The target is a bacterial four-helix bundle protein, or possibly one domain of it. Its binding site is largely helical and mixes exposed aromatic and aliphatic side chains with several acidic ones.

Target sequence: MQKSSFEDLQVLQLAEKLADMIWDIVISWSYFEKDTLGKQIIHSVDSIGANIAEGAGRHNYQNNQRFVKIARGSLHETKYWLKRAYSHKLMTNEQLNRLEPIINDLSPKLNAYLNYLDKAAKTQRKNDH

The starting design was an 82-residue minibinder: SDEEKEKKLREEYKAAAYKRALRTLSFIFQFKVNEVEEENAANGLGPGGDGAPSEEQYNALFQEFVDQFNAKAKEIDEQLDQ

All structures and outcomes described here were computed, not measured.

The binder's first helix supplied most of the starting interface. Its Lys5, Glu6, Leu9 and Tyr13 gathered around target Tyr31 and Lys34, its Arg20 and Arg23 faced target Glu16, Asp20 and Asp46, and its Phe27 and Phe31 lay against target Leu9. From the second helix, binder Gln79 and Leu80 reached target Trp23 and Ile27. Each variant was made from, and compared with, the best binder so far, called the template.

The Leu9Glu/Leu80Trp variant showed greatly reduced predicted binding. Binder Leu9 had rested against target Tyr31, Lys34 and Asp35, and binder Leu80 against target Trp23 and Ile27, but the variant could not be placed reliably. Glutamate may have been repelled by target Asp35, or tryptophan may have been too bulky; the pair did not separate these possibilities.

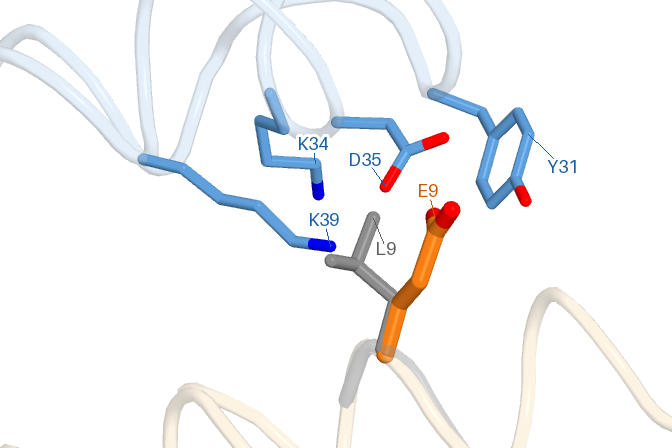
Leu9Glu, overlaid on the template's pose near target Tyr31, Lys34, Asp35 and Lys39, with the old side chain gray, the new one orange and target residues blue. Throughout, dashed lines are the polar contacts of just the one model drawn; some don't hold up in repeat predictions, and the text doesn't count them.

Introduced into this binder, Ala17Asn was a large setback for modelled binding. The alanine methyl group had sat against target Trp23, and with asparagine no dependable binding arrangement emerged. A larger, polar side chain probably fitted poorly so close to the indole ring.

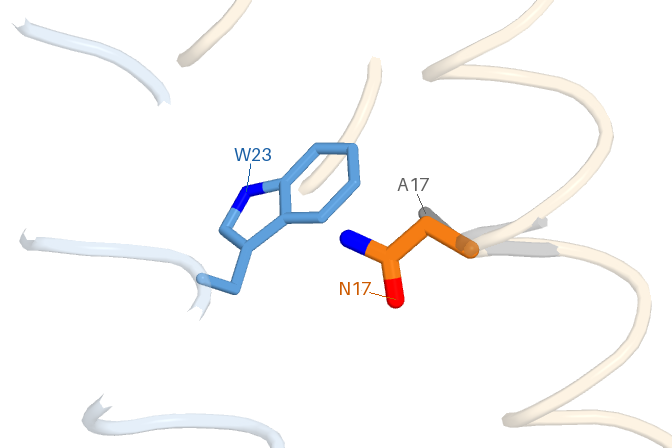
Ala17Asn beside target Trp23.

For Lys5Met/Leu9Tyr, the prediction was much weaker binding than the template's. Both original residues had touched target Tyr31, and the variant's position on the target became uncertain. Removing a charge and adding a broad ring could each have disturbed this end of the interface.

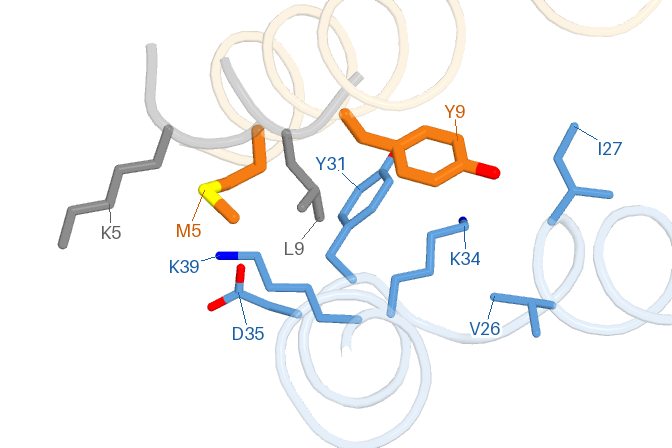
Lys5Met/Leu9Tyr near target Ile27, Tyr31, Lys34 and Asp35.

The Glu6Asp/Glu38Leu substitutions reduced predicted affinity. Binder Asp6 stayed against target Tyr31 and added a salt bridge to target Lys34, while binder position 38 made no lasting contact in either form. However, binder Arg10, now touching target Ile27, came near the like charge of Lys34. Binder Glu12 lost its salt bridge to target Lys39, and binder Arg23 its hydrogen bond to the backbone of target Asp46. These costs may have outweighed the new ion pair.

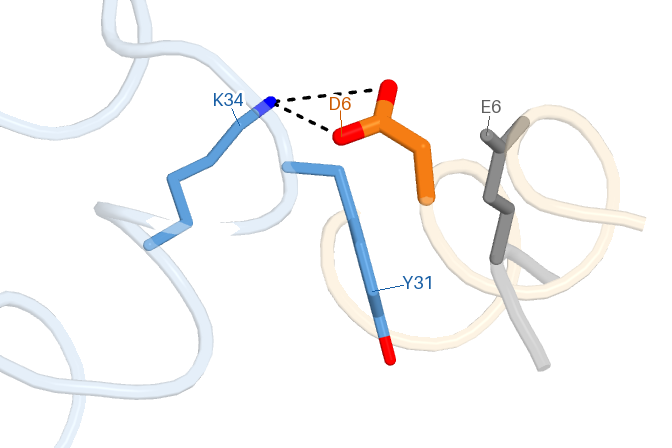
Glu6Asp beside target Tyr31 and Lys34.

Arg20Ala/Phe31Ala seemed to hurt modelled binding badly. Binder Arg20 had formed salt bridges with target Asp20 and Asp46, and binder Phe31 had covered target Leu9. Alanine offers neither charge nor reach, and no trustworthy complex was found, although either substitution could have been responsible.

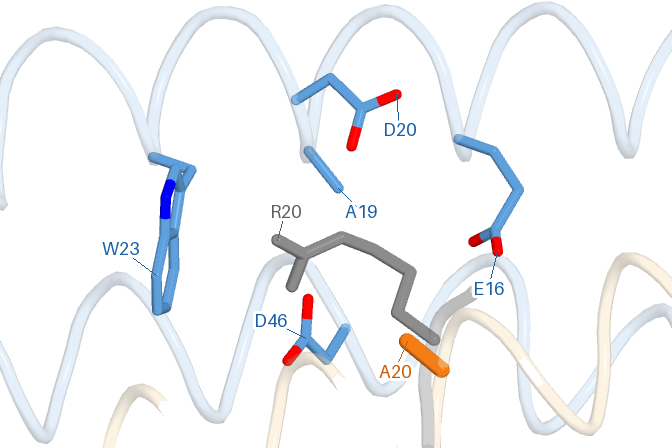
Arg20Ala, overlaid on the template's pose near target Glu16, Asp20, Trp23 and Asp46.

Owing to Glu12Asp/Leu80Ala, the computed complex weakened. Binder Asp12 did not keep the salt bridge to target Lys39, and binder Ala80 lost touch with target Trp23 and Ile27. Each substitution preserved chemical character but shortened the side chain, suggesting that reach mattered at one or both positions.

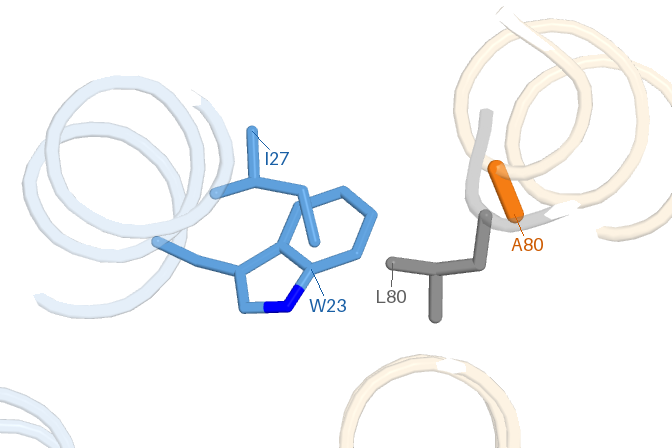
Leu80Ala near target Trp23 and Ile27.

The Lys72Arg variant showed improved predicted binding and became the template. The lysine, on the binder's second helix, had made no consistent contact, whereas arginine just grazed target Asp20. Binder Tyr13 also gained contact with target Ile42. A guanidinium group near the acidic patch plausibly helped, though so light a contact explained the gain only partly.

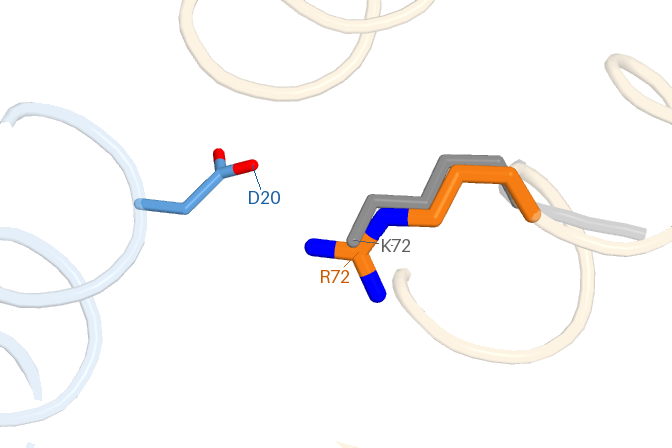
Lys72Arg near target Asp20.

In this new template, Arg20Met was a major setback for predicted binding. The arginine had lain along target Glu16 and Ala19 while pairing with target Asp20 and Asp46; with methionine, the binder had no reliable placement. Methionine is long and flexible but uncharged, so nonpolar packing alone was apparently insufficient.

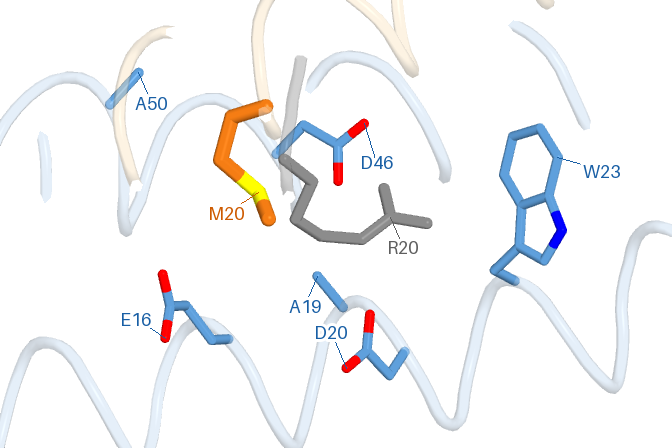
Arg20Met among target Glu16, Ala19, Asp20 and Asp46.

For Ala16Ile, predicted binding was about unchanged, and the template kept alanine. That residue had only brushed target Ile42 and Asp46, while isoleucine settled against Ile42. A few contacts appeared elsewhere, including a salt bridge from binder Arg20 to target Glu16, but binder Tyr13 left target Ile42 and binder Arg23 left target Gly49. Gains and losses appeared to cancel.

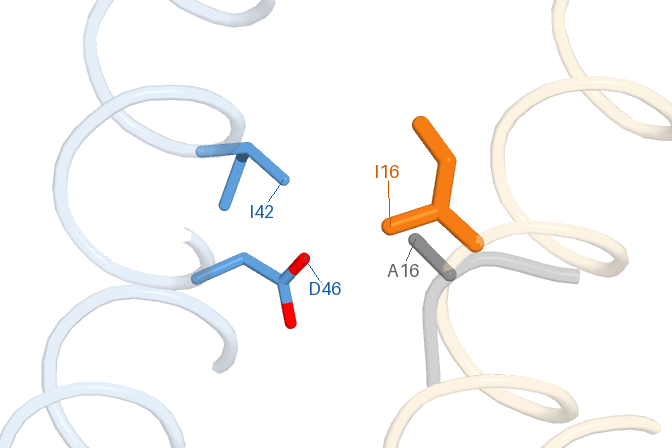
Ala16Ile near target Ile42 and Asp46.

The Arg20Ala substitution sharply reduced predicted affinity. Without the side chain that bridged target Asp20 and Asp46, the complex again could not be modelled with confidence. This substitution alone was therefore enough to produce the kind of loss seen with Arg20Ala/Phe31Ala.

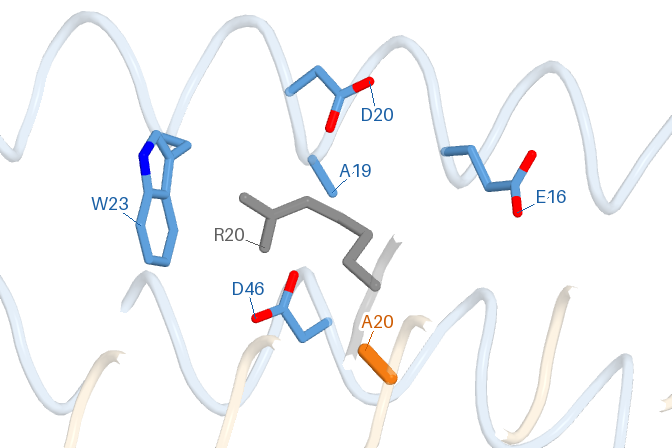
Arg20Ala among target Glu16, Asp20, Trp23 and Asp46.

Lys5Ile seemed to do severe harm to computed binding. The lysine had leaned on target Tyr31, a contact the shorter, branched isoleucine did not maintain. Meanwhile binder Thr24 gained packing with target Glu16, and binder Gln79 a hydrogen bond to target Trp23. These modest changes did not explain the size of the loss.

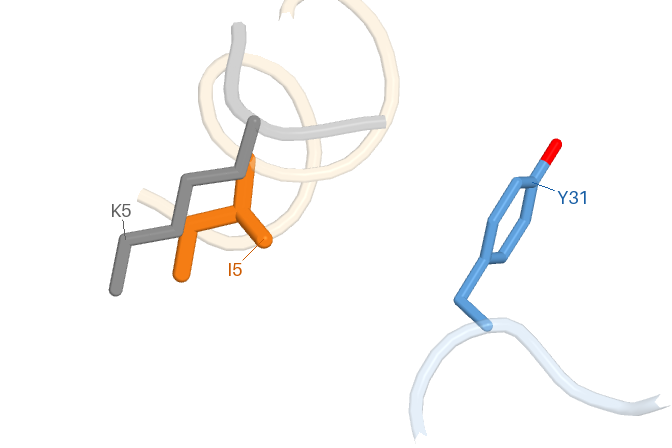
Lys5Ile near target Tyr31.

With Phe27Leu/Gln79Leu, the modelled complex weakened. Binder Leu27 still met target Asp8, Leu9 and Leu12, but missed target Ala53 and Ala56, which the phenyl ring had also covered. Binder Leu79 touched target Trp23, giving up glutamine's hydrogen bond to target Asp24 and its contact with target Ile27. Either the smaller footprint or the missing amide could have accounted for the decline.

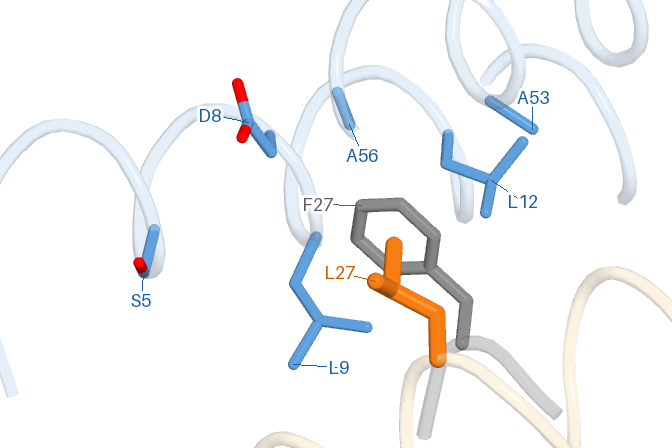
Phe27Leu among target Asp8, Leu9, Leu12, Ala53 and Ala56.

The Lys5Trp/Leu9Phe variant showed far poorer predicted binding. Binder Trp5 took over target Tyr31, Lys34 and Asp35, formerly the leucine's partners, while binder Phe9 lay against target Trp23, Ile27 and Lys34. Binder Tyr13 lost its packing with Lys34, and binder Arg23 its contacts with target Gly49 and the Asp46 backbone. The added rings may have nudged the helix out of its seat.

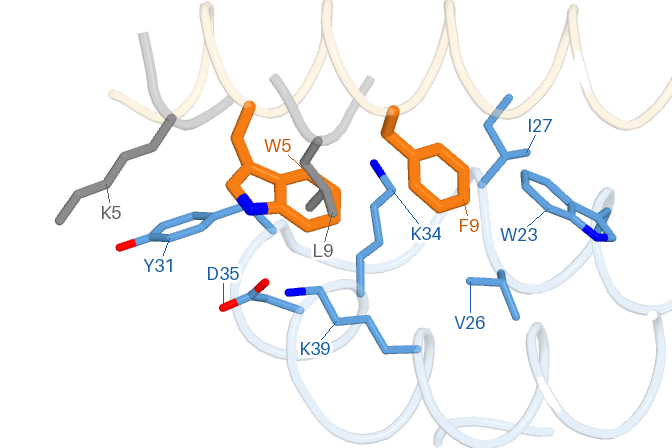
Lys5Trp/Leu9Phe near target Trp23, Ile27, Tyr31, Lys34 and Asp35.

Introduced together, Tyr13Trp/Leu80Tyr dealt a large setback to expected binding. Binder Tyr13 had nestled among target Trp23, Val26, Lys34 and Ile42, hydrogen bonding to the target backbone at Lys34 and Lys39. The variant had no well-defined pose. Tryptophan is larger and lacks tyrosine's hydroxyl, but the accompanying change against target Trp23 and Ile27 obscured its role.

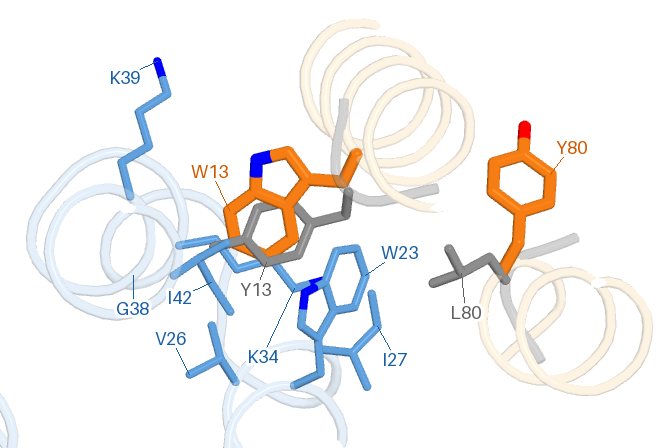
Tyr13Trp/Leu80Tyr near target Trp23, Val26, Ile27, Lys34, Lys39 and Ile42.

For Leu80Tyr alone, predicted binding fell far below the template's. Leucine had fitted against target Trp23 and Ile27, whereas tyrosine left the binding arrangement unresolved, perhaps because its rigid ring needed more room. The preceding variant therefore said little about Tyr13Trp itself.

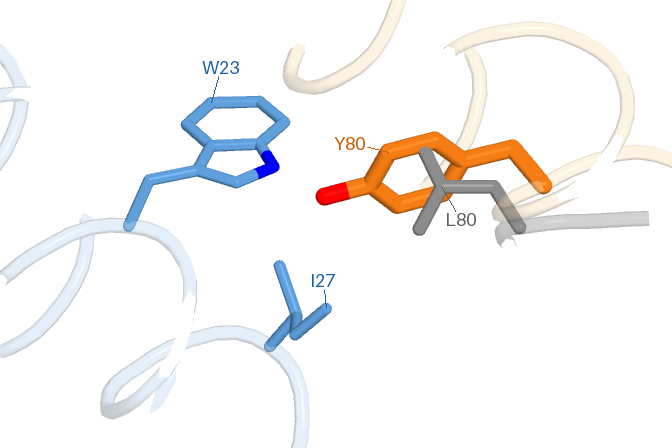
Leu80Tyr beside target Trp23 and Ile27.

The Arg20Gln substitution greatly reduced computed affinity. Glutamine can donate hydrogen bonds but cannot replace the salt bridges to target Asp20 and Asp46, and no convincing complex emerged. Together with alanine and methionine, it pointed to a need for positive charge, probably with arginine's reach.

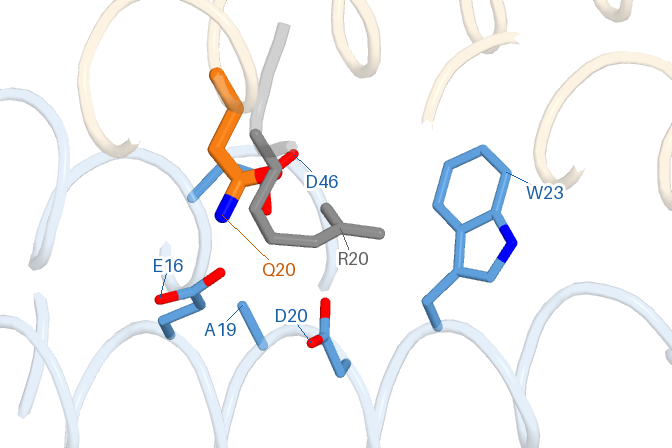
Arg20Gln among target Glu16, Asp20, Trp23 and Asp46.

Ala17Gly/Phe31His seemed to help predicted binding, and both substitutions entered the template. Binder Phe31 had contacted target Ser5, Phe6 and Leu9; histidine kept the Leu9 contact and hydrogen bonded to target Asp8. Binder Gly17 only skimmed target Trp23, but binder Ile76 now packed against that ring and binder Gln79 hydrogen bonded to it. Binder Thr24 gained packing with target Glu16, while binder Tyr13 left target Ile42. Glycine may have made room around Trp23, consistent with the loss seen with asparagine, or histidine's hydrogen bond may have helped. Neither substitution was tested alone.

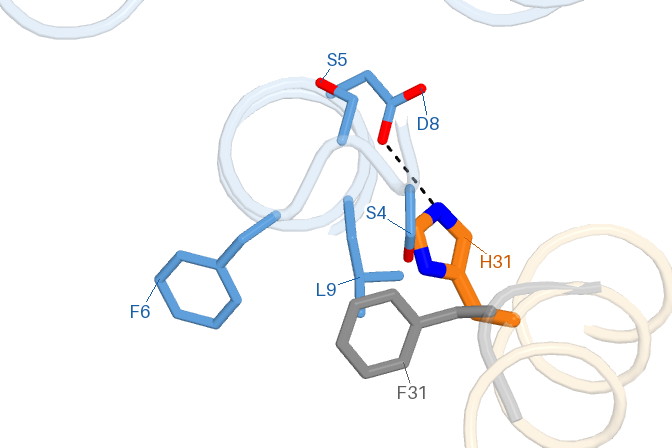
Phe31His near target Ser5, Phe6, Asp8 and Leu9.

With Glu35Gln, the modelled complex stayed about as strong as before, and the template was retained. Neither side chain at this first-helix position engaged the target consistently, which probably explains why removing the charge mattered little.

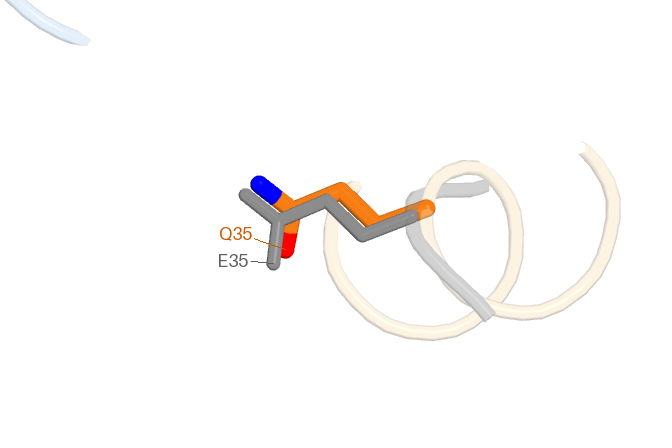
Glu35Gln, with no target residue close enough to be drawn.

The best design overall carried Ala17Gly/Phe31His/Lys72Arg: SDEEKEKKLREEYKAAGYKRALRTLSFIFQHKVNEVEEENAANGLGPGGDGAPSEEQYNALFQEFVDQFNARAKEIDEQLDQ

Its predicted binding was far better than that of the starting design, and its interface was modelled with confidence. In this complex, binder Arg72 formed a salt bridge to target Asp20, joining binder Arg20 at that carboxylate.

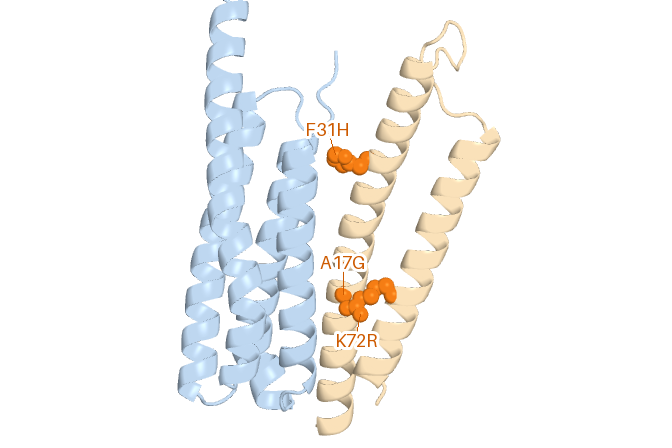
The whole final complex, with the target pale blue, the binder pale orange and the side chains that differ from the start as orange spheres.

For this target, the predictions favor a binder that meets the acidic patch of Glu16, Asp20 and Asp46 with arginines. The evidence was strongest for binder Arg20, where every uncharged replacement tried was very costly, while binder Arg23 and Arg72 supplied further salt bridges. Around target Trp23 and Ile27, they favor a close fit: a very small residue at binder position 17 and leucine at 80, accompanied by Ile76 and the hydrogen-bonding Gln79. Near target Asp8 and Leu9, the preferred binder had a broad hydrophobic ring at 27 and a hydrogen-bonding ring at 31, although both preferences rest on paired substitutions.

Toward target Tyr31, Lys34 and Lys39, the predictions favor keeping binder Leu9 for packing, Glu12 for its salt bridge and Tyr13 for its hydrogen bonds to the backbone. They also favor keeping binder Lys5, for reasons the contacts left unclear. They argue against neutralizing binder position 20, enlarging 17, putting aromatic bulk at 80 or around 5 and 9, and shortening side chains such as Glu12, Phe27 and Leu80 until they no longer reach their partners.